Interviewer: The target is a YtxH domain-containing protein from Verrucomicrobiales: MKVNPSGQQVDTMKNYTLTTILGASALALMITSCESPQEEVREEKVEMKADAMEDKADQVRKDAEKNADMKEEQADAVRDNTDNEGAADSIEDNADATRKQGEQKADQIEEQADEVRETE

The starting binder is: NPPLIQTIRLETRRIRQILRAKIQQLRDNDAQRARRARQRGNTEGAKEKRKRNRRRTQAMLQMIRMKMKMLRRIARMMIRMIRR

Folding the sequences together gives this model.
Amino acid sequence: MKVNPSGQQVDTMKNYTLTTILGASALALMITSCESPQEEVREEKVEMKADAMEDKADQVRKDAEKNADMKEEQADAVRDNTDNEGAADSIEDNADATRKQGEQKADQIEEQADEVRETE
Amino acid sequence: NPPLIQTIRLETRRIRQILRAKIQQLRDNDAQRARRARQRGNTEGAKEKRKRNRRRTQAMLQMIRMKMKMLRRIARMMIRMIRR
């Protein structure tokens, strides 16, 4: 066989074994940490607050997208039912602004979450 | 090792700021493209193309956001291991 089964088999076993050893070593390091119970609770509270802020940022993005999609549908209805292209264009520009503002607000919340984590 | 932790935090923030700027640029480009497309007409085909372009932009943004979330998680894990 021109195929190198030993090389492939060794490489596959090496990758699987290496991933397992790295995962187990990281877990063992976390378990053997000597950090005090009070310090662990404080760090967990900080991470929970930061995670909640990131979830809020994601929700701000989702809400902005939903609102913008509704405005796009309104603009489509205006174009389909009237000759007022200017009104439809203005609604669609407002939808795009809504998306951008949502993204910027979410970015600000995530930056604040980073600052909360840096107090650790 | 406080200097190493500070370095990790600084580099993570720097990379995330670059990715956030890319997200905002993609948003601006998508809005400009949609505005120009509307000026050329509003046929059903043009409406579908605008929706398809927006879905494509959303997929790119989602990939970047996933990378930013992974970066945060890796940096947090590295810092916890250094502190312990």
């Amino acid at each position: 066989m021109k195929v190198n089964p030993s090389g492939q088999q060794v490489d596959t076993m090496k990758n699987y074994t290496l991933t397992t050893i790295l995962g187990a070593s990281a877990l063992a390091l976390m378990i053997t940490s000597c950090e005090s119970p009070q310090e662990e609770v404080r760090e967990e509270k900080v991470e929970m607050k930061a995670d909640a802020m990131e979830d809020k940022a994601d929700q701000v993005r989702k809400d902005a997208e939903k609102n913008a999609d509704m405005k796009e549908e309104q603009a489509d209805a205006v174009r389909d039912n009237t000759d007022n292209e200017g009104a439809a264009d203005s609604i669609e520009d407002n939808a795009d602004a809504t998306r951008k503002q949502g993204e910027q607000k979410a970015d600000q919340i995530e930056e604040q979450a980073d600052e909360v984590r840096e107090t650790e | 090792n406080p200097p190493l932790i500070q370095t990790i935090r600084l580099e993570t923030r720097r990379i995330r700021q670059i990715l956030r700027a890319k997200i905002q640029q993609l948003r601006d480009n998508d809005a400009q493209r949609a505005r120009r497309a509307r000026q050329r007409g509003n046929t059903e085909g043009a409406k579908e193309k605008r929706k398809r372009n927006r879905r494509r932009t959303q997929a790119m943004l989602q990939m970047i956001r996933m990378k930013m979330k992974m970066l945060r998680r890796i940096a947090r894990m590295m810092i916890r291991m250094i502190r312990r």

Designer: Every structure and outcome here is a computed prediction, not a measurement.

Interviewer: Is p.Arg13Glu with p.Arg84Leu predicted to weaken binding?

Designer: No, it is about unchanged, so the start remains the reference. In the binder's first helix, position 13 loses its salt bridge to target Glu118. The terminal residue gives up target Ser33, Glu35 and Glu40 and only grazes Cys34. The pose shifts, perhaps compensating.

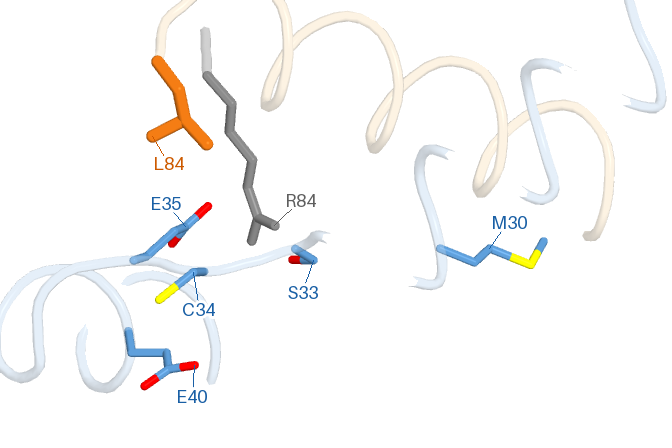
The p.Arg84Leu site by target Ser33, Cys34, Glu35 and Glu40, with the old side chain gray, the new one orange and target residues blue. Here and below, any dashes link polar atoms that lie close in one sampled model; the discussion ignores those that don't recur across predictions.

Interviewer: Better, worse or tie for p.Ala31Arg with p.Lys47Gln?

Designer: Far worse, with no reliable pose predicted. Binder Ala31 sits against target Asp96, where arginine may be too bulky. Lys47, in the second helix, pairs with target Asp80, and glutamine lacks that charge. Either edit could be responsible.

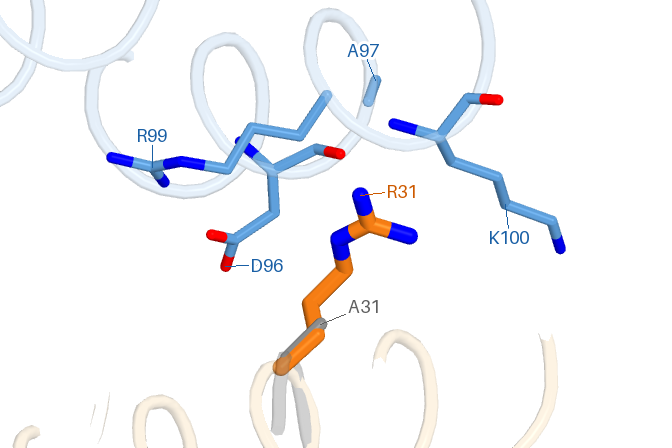
The p.Ala31Arg edit, overlaid on the reference pose, near target Asp96, Arg99 and Lys100.

Interviewer: Do p.Arg27Gly, p.Arg35Met, p.Arg38Gln and p.Arg84His together strengthen predicted binding?

Designer: No, it weakens sharply, and the placement is uncertain. These arginines bridge to target acids: Arg27 to Glu65 and Glu103, Arg35 to Asp93, Arg38 to Asp89, Glu92 and Asp93, and Arg84 to Glu35 and Glu40. Shedding so much charge probably hurts, and glycine may loosen the helix.

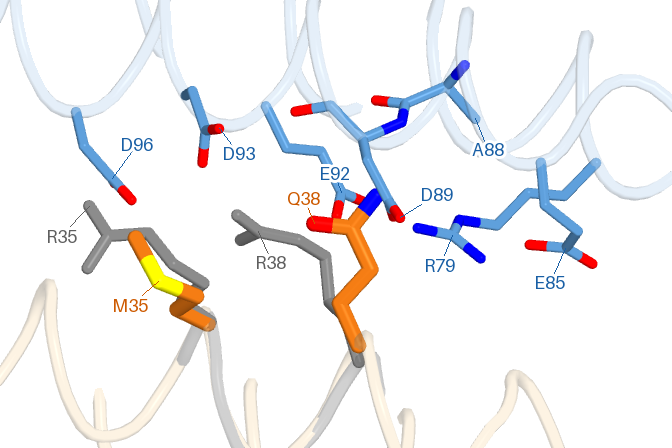
The p.Arg38Gln and p.Arg35Met edits, overlaid on the reference pose, near target Asp89, Glu92 and Asp93.

Interviewer: Is p.Arg54Glu with p.Arg65Lys worth it?

Designer: Probably not; binding is predicted to fall, with no dependable pose. Binder Arg54 bridges target Glu72 and Asp96, which would likely repel glutamate. Lysine at 65 keeps the charge that pairs with target Glu103, so the reversal is the likelier culprit.

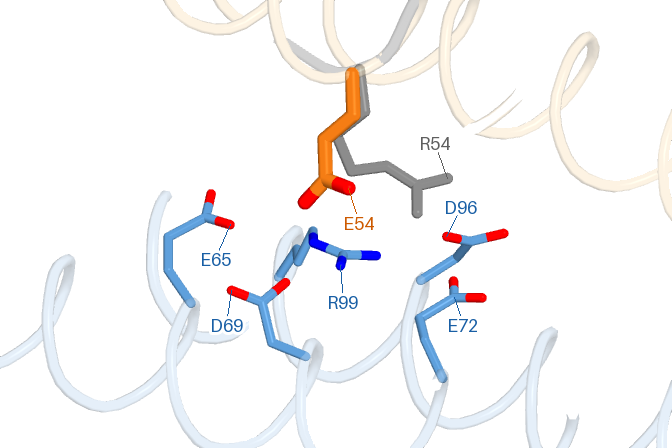
The p.Arg54Glu edit, overlaid on the reference pose, near target Glu72, Asp96 and Arg99.

Interviewer: What's the outcome of p.Met68Lys?

Designer: A predicted improvement, and it becomes the reference. Methionine in the second helix only brushes target Glu110, whereas lysine forms a salt bridge with it, apparently outweighing the like charge of target Arg61 nearby.

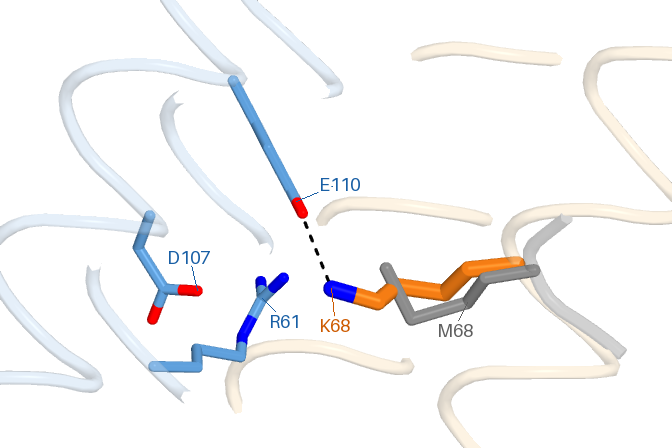
The p.Met68Lys edit, with the old binder overlaid on the new pose, near target Arg61, Asp107 and Glu110.

Interviewer: Is p.Lys69Arg with p.Ile82Ala expected to weaken binding?

Designer: Yes, weaker in the prediction. Binder position 69 keeps its bridge to target Asp58, and 82 has no lasting contact either way. Some first-helix contacts change, but the edited sites don't explain the drop.

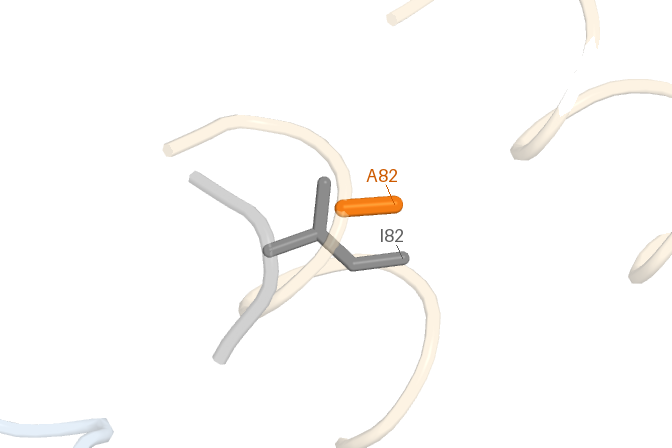
The p.Ile82Ala edit, with the old binder overlaid on the new pose and no target residue near enough to draw.

Interviewer: How would you tag p.Lys47Arg?

Designer: Better, by prediction, so we keep it. In the current reference, binder Lys47 holds no stable contact. Arginine bridges target Asp76 and Asp80 despite neighbouring Arg79, probably helped by its reach and broad charged tip. Binder Lys51 also picks up Asp76.

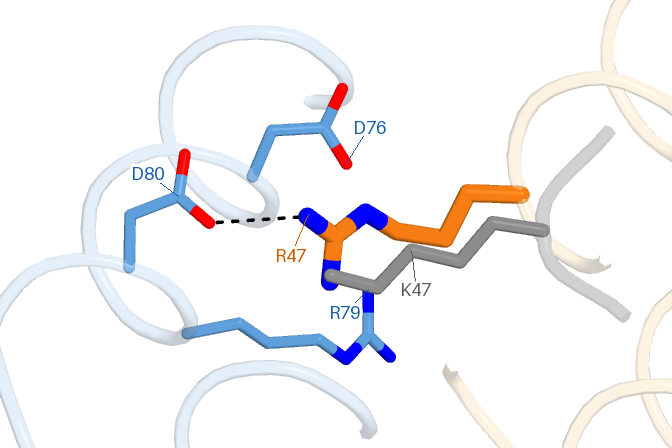
The p.Lys47Arg edit near target Asp76, Arg79 and Asp80.

Interviewer: Does p.Lys68Met bring stronger predicted binding?

Designer: No, it weakens. The salt bridge to target Glu110 reverts to a glancing touch, supporting the value of positive charge here. Binder Lys68 stays.

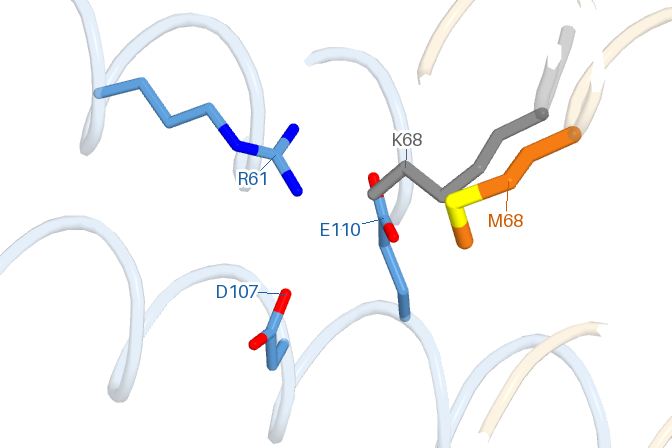
The p.Lys68Met edit near target Arg61, Asp107 and Glu110.

Interviewer: Would p.Arg16Gln be worthwhile?

Designer: Probably not; a fall in binding is predicted. Binder Arg16 links target Glu54 and Asp114, while the shorter, neutral glutamine holds on to nothing. Neighbouring first-helix contacts go too.

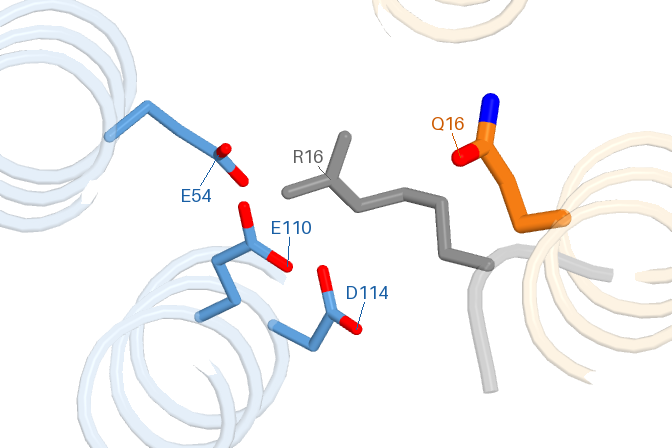
The p.Arg16Gln edit near target Glu54, Glu110 and Asp114.

Interviewer: What comes of p.Ile23Lys with p.Arg47Glu?

Designer: A large predicted reduction, without a trustworthy pose. Binder Ile23 rests on target Glu103, and lysine may fit less snugly. Glutamate at 47 would face target Asp76 and Asp80, plausibly turning attraction into repulsion, though the effects can't be separated.

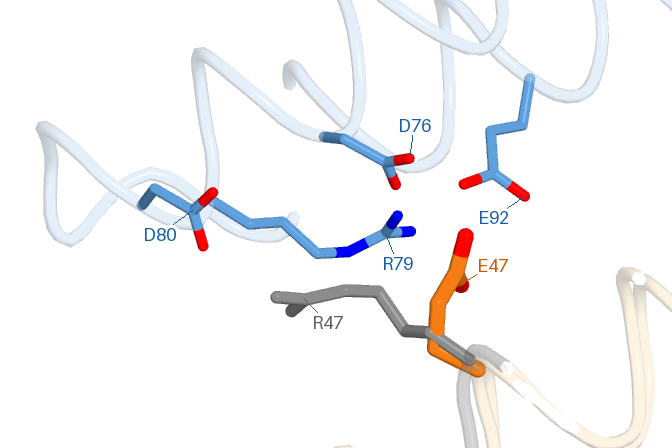
The p.Arg47Glu edit, overlaid on the reference pose, near target Asp76, Arg79 and Asp80.

Interviewer: Does p.Gln58Arg with p.Arg65Tyr make a weaker binder in the prediction?

Designer: No, a stronger one is predicted, and both edits carry forward. Binder position 58 trades a hydrogen bond to target Glu65 for salt bridges to Glu65 and Asp69. Tyr65 lies against target Arg61 without arginine's charge conflict, and hydrogen-bonds to Glu103 in place of the old bridge. Either could contribute.

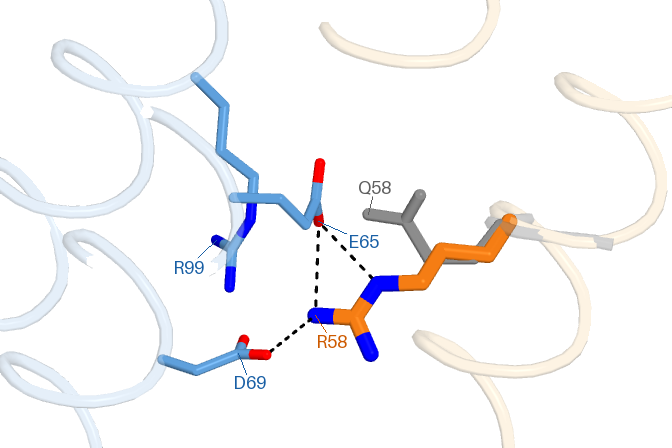
The p.Gln58Arg edit near target Glu65, Asp69 and Arg99.

Interviewer: Better, worse or tie for p.Arg20Ala?

Designer: A predicted tie, so the reference stands. Binder Arg20 bridges target Asp107, Glu110 and Glu111, while alanine just skims Asp107. Binder Arg16 switches from Glu110 to Asp114, but the contacts don't really explain why the loss costs so little.

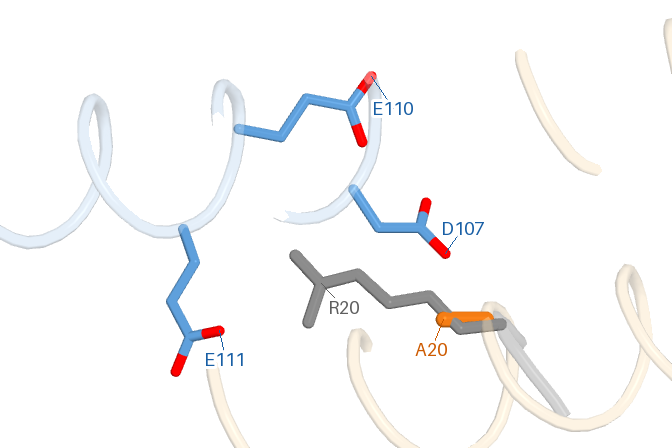
The p.Arg20Ala edit near target Asp107, Glu110 and Glu111.

Interviewer: Does p.Arg47Ser strengthen modelled binding?

Designer: No, it drops steeply. Serine loses the bridges to target Asp76 and Asp80, the pose moves, and binder Asn42 leaves target Arg79. This lone edit suggests that a long, positive side chain anchors this end.

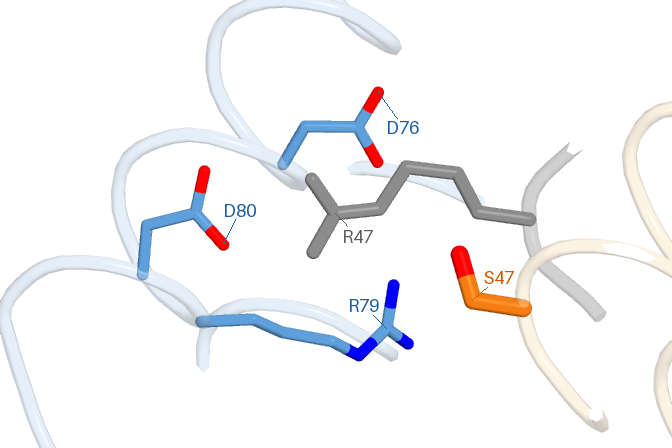
The p.Arg47Ser edit near target Asp76, Arg79 and Asp80.

Interviewer: What about p.Arg47Ile, p.Arg58Leu, p.Tyr65Lys and p.Arg72Lys together?

Designer: Binding is predicted to fall a long way, and the pose is doubtful. Hydrophobic residues at 47 and 58 cannot form the bridges to target Asp76, Asp80, Glu65 and Asp69. Lys65 would put positive charge back beside target Arg61, and Lys72 may reach target Asp51 and Glu54 less well. No single edit can be blamed.

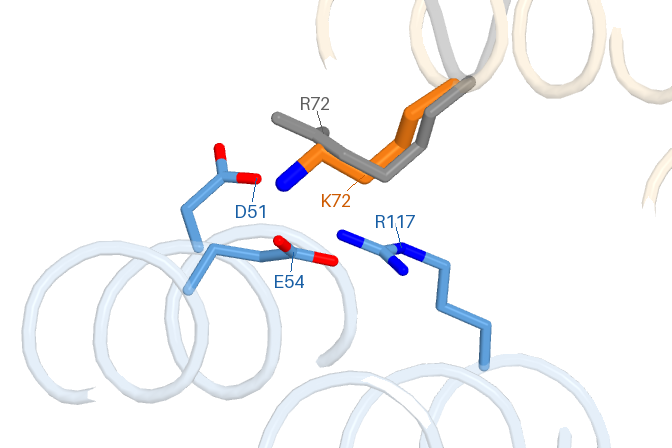
The p.Arg72Lys edit, overlaid on the reference pose, near target Asp51, Glu54 and Arg117.

Interviewer: What's the outcome of p.Ile23Asn with p.Arg54Tyr?

Designer: A large predicted reduction, with no convincing placement. Asparagine offers less nonpolar surface than isoleucine against target Glu103, and tyrosine lacks the charge for target Glu72 and Asp96. Either loss may matter.

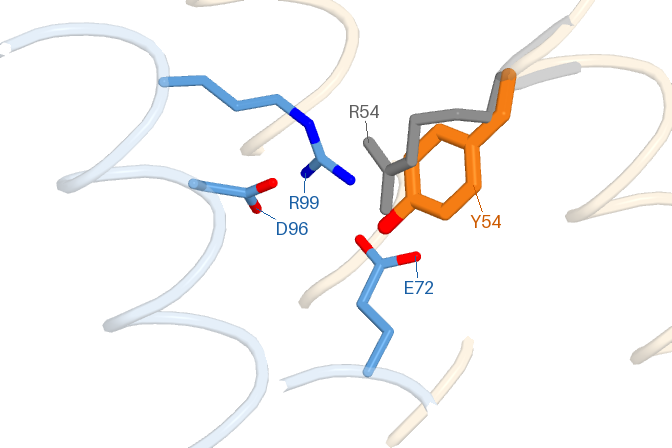
The p.Arg54Tyr edit, overlaid on the reference pose, near target Glu72, Asp96 and Arg99.

Interviewer: Is p.Gln24Met with p.Met78Phe predicted to weaken binding?

Designer: No, it is predicted to strengthen, giving a new reference. Binder Gln24 hardly meets the target, but methionine nestles against target Lys100, Glu103 and Gln104, probably using their nonpolar stems. Position 78 makes no consistent contact before or after, though an indirect contribution is possible.

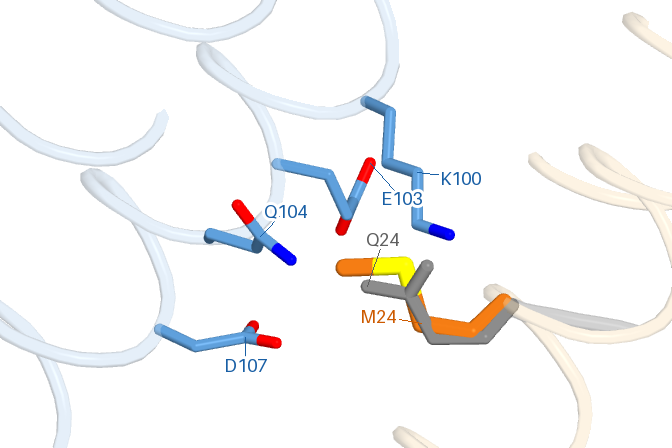
The p.Gln24Met edit near target Lys100, Glu103 and Gln104.

Interviewer: How would you tag p.Arg16Gln, p.Gln17Arg, p.Arg20Ser and p.Arg27Leu together?

Designer: Better in the prediction, and all are kept. Binder Arg17 turns a hydrogen bond to target Glu111 into a salt bridge. Ser20 replaces arginine's bridges with a hydrogen bond to target Asp107. Leu27 gives up bridges to target Glu65 and Glu103 but lies along Arg99, Lys100 and Glu103 without repelling Arg99. Gln16 loses its contacts and was unfavourable alone, so the other edits or the shifted pose may offset it.

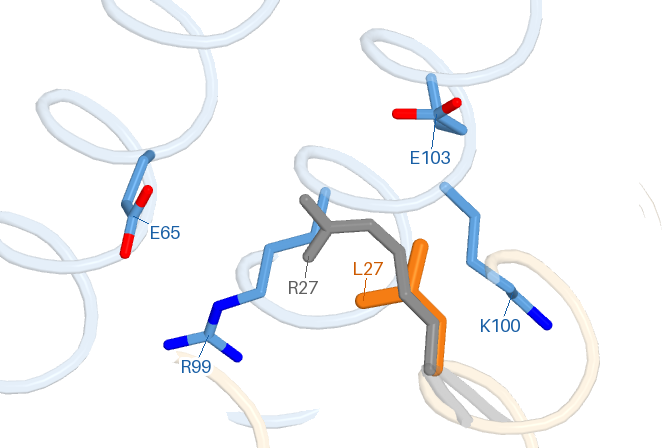
The p.Arg27Leu edit near target Glu65, Arg99, Lys100 and Glu103.

Interviewer: Does p.Arg9Gln with p.Leu61Lys bring stronger predicted binding?

Designer: No, it roughly matches the reference, which stays. Binder Gln9 still touches target Glu118 but loses the Glu120 bridge and the hydrogen bond to Arg117's backbone. Lys61, unlike leucine, engages target Glu65 and Glu103. Gain and loss may cancel.

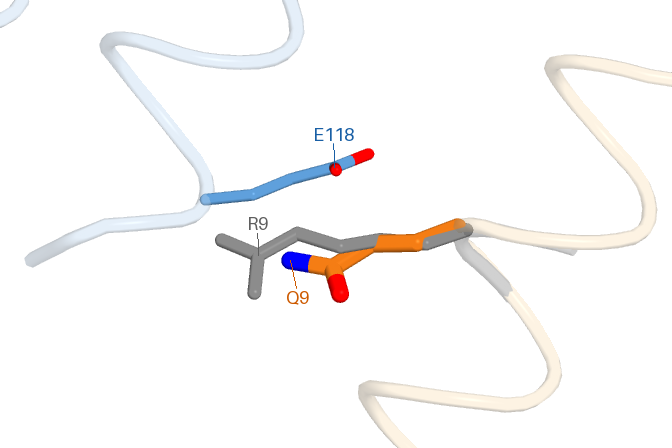
The p.Arg9Gln edit, with the old binder overlaid on the new pose, near target Glu118.

Interviewer: Which design comes out best?

Designer: The mutant carrying p.Arg16Gln, p.Gln17Arg, p.Arg20Ser, p.Gln24Met, p.Arg27Leu, p.Lys47Arg, p.Gln58Arg, p.Arg65Tyr, p.Met68Lys and p.Met78Phe. It is predicted to bind far better than the start, with a confidently modelled interface.

Its sequence is: NPPLIQTIRLETRRIQRILSAKIMQLLDNDAQRARRARQRGNTEGAREKRKRNRRRTRAMLQMIYMKKKMLRRIARMFIRMIRR

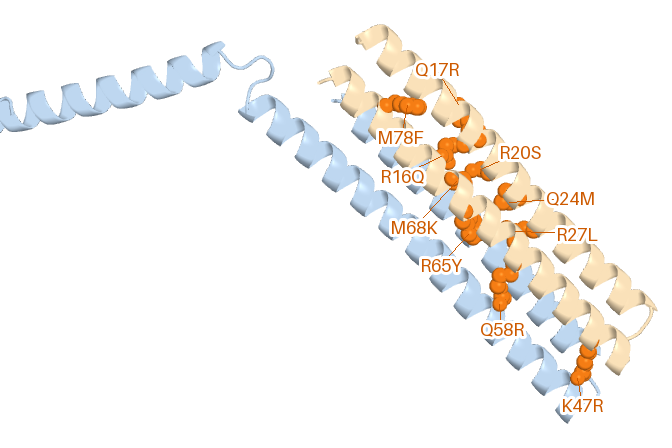
The final complex, with the target pale blue, the binder pale orange and side chains that differ from the start as orange spheres.

Interviewer: What does this target want from a binder?

Designer: The predictions favor long, positive side chains facing its acidic helices. The clearest cases are binder Arg47 by target Asp76 and Asp80, and Lys68 by Glu110. Binder Arg38, Arg54, Arg58 and Arg72 extend that pattern, though they only change alongside other edits.

Where the target has positive residues of its own, the favored designs often pack uncharged side chains: binder Ile23, Met24 and Leu27 along target Arg99 to Gln104, and Tyr65 against Arg61. That evidence also comes from combined edits.

More salt bridges don't always help, since binder position 20 tolerates a small residue. The predictions argue against removing or reversing the charge at 47 or 54, losing it at 68, making 23 polar, or stripping several arginines from around target Asp89 to Asp93.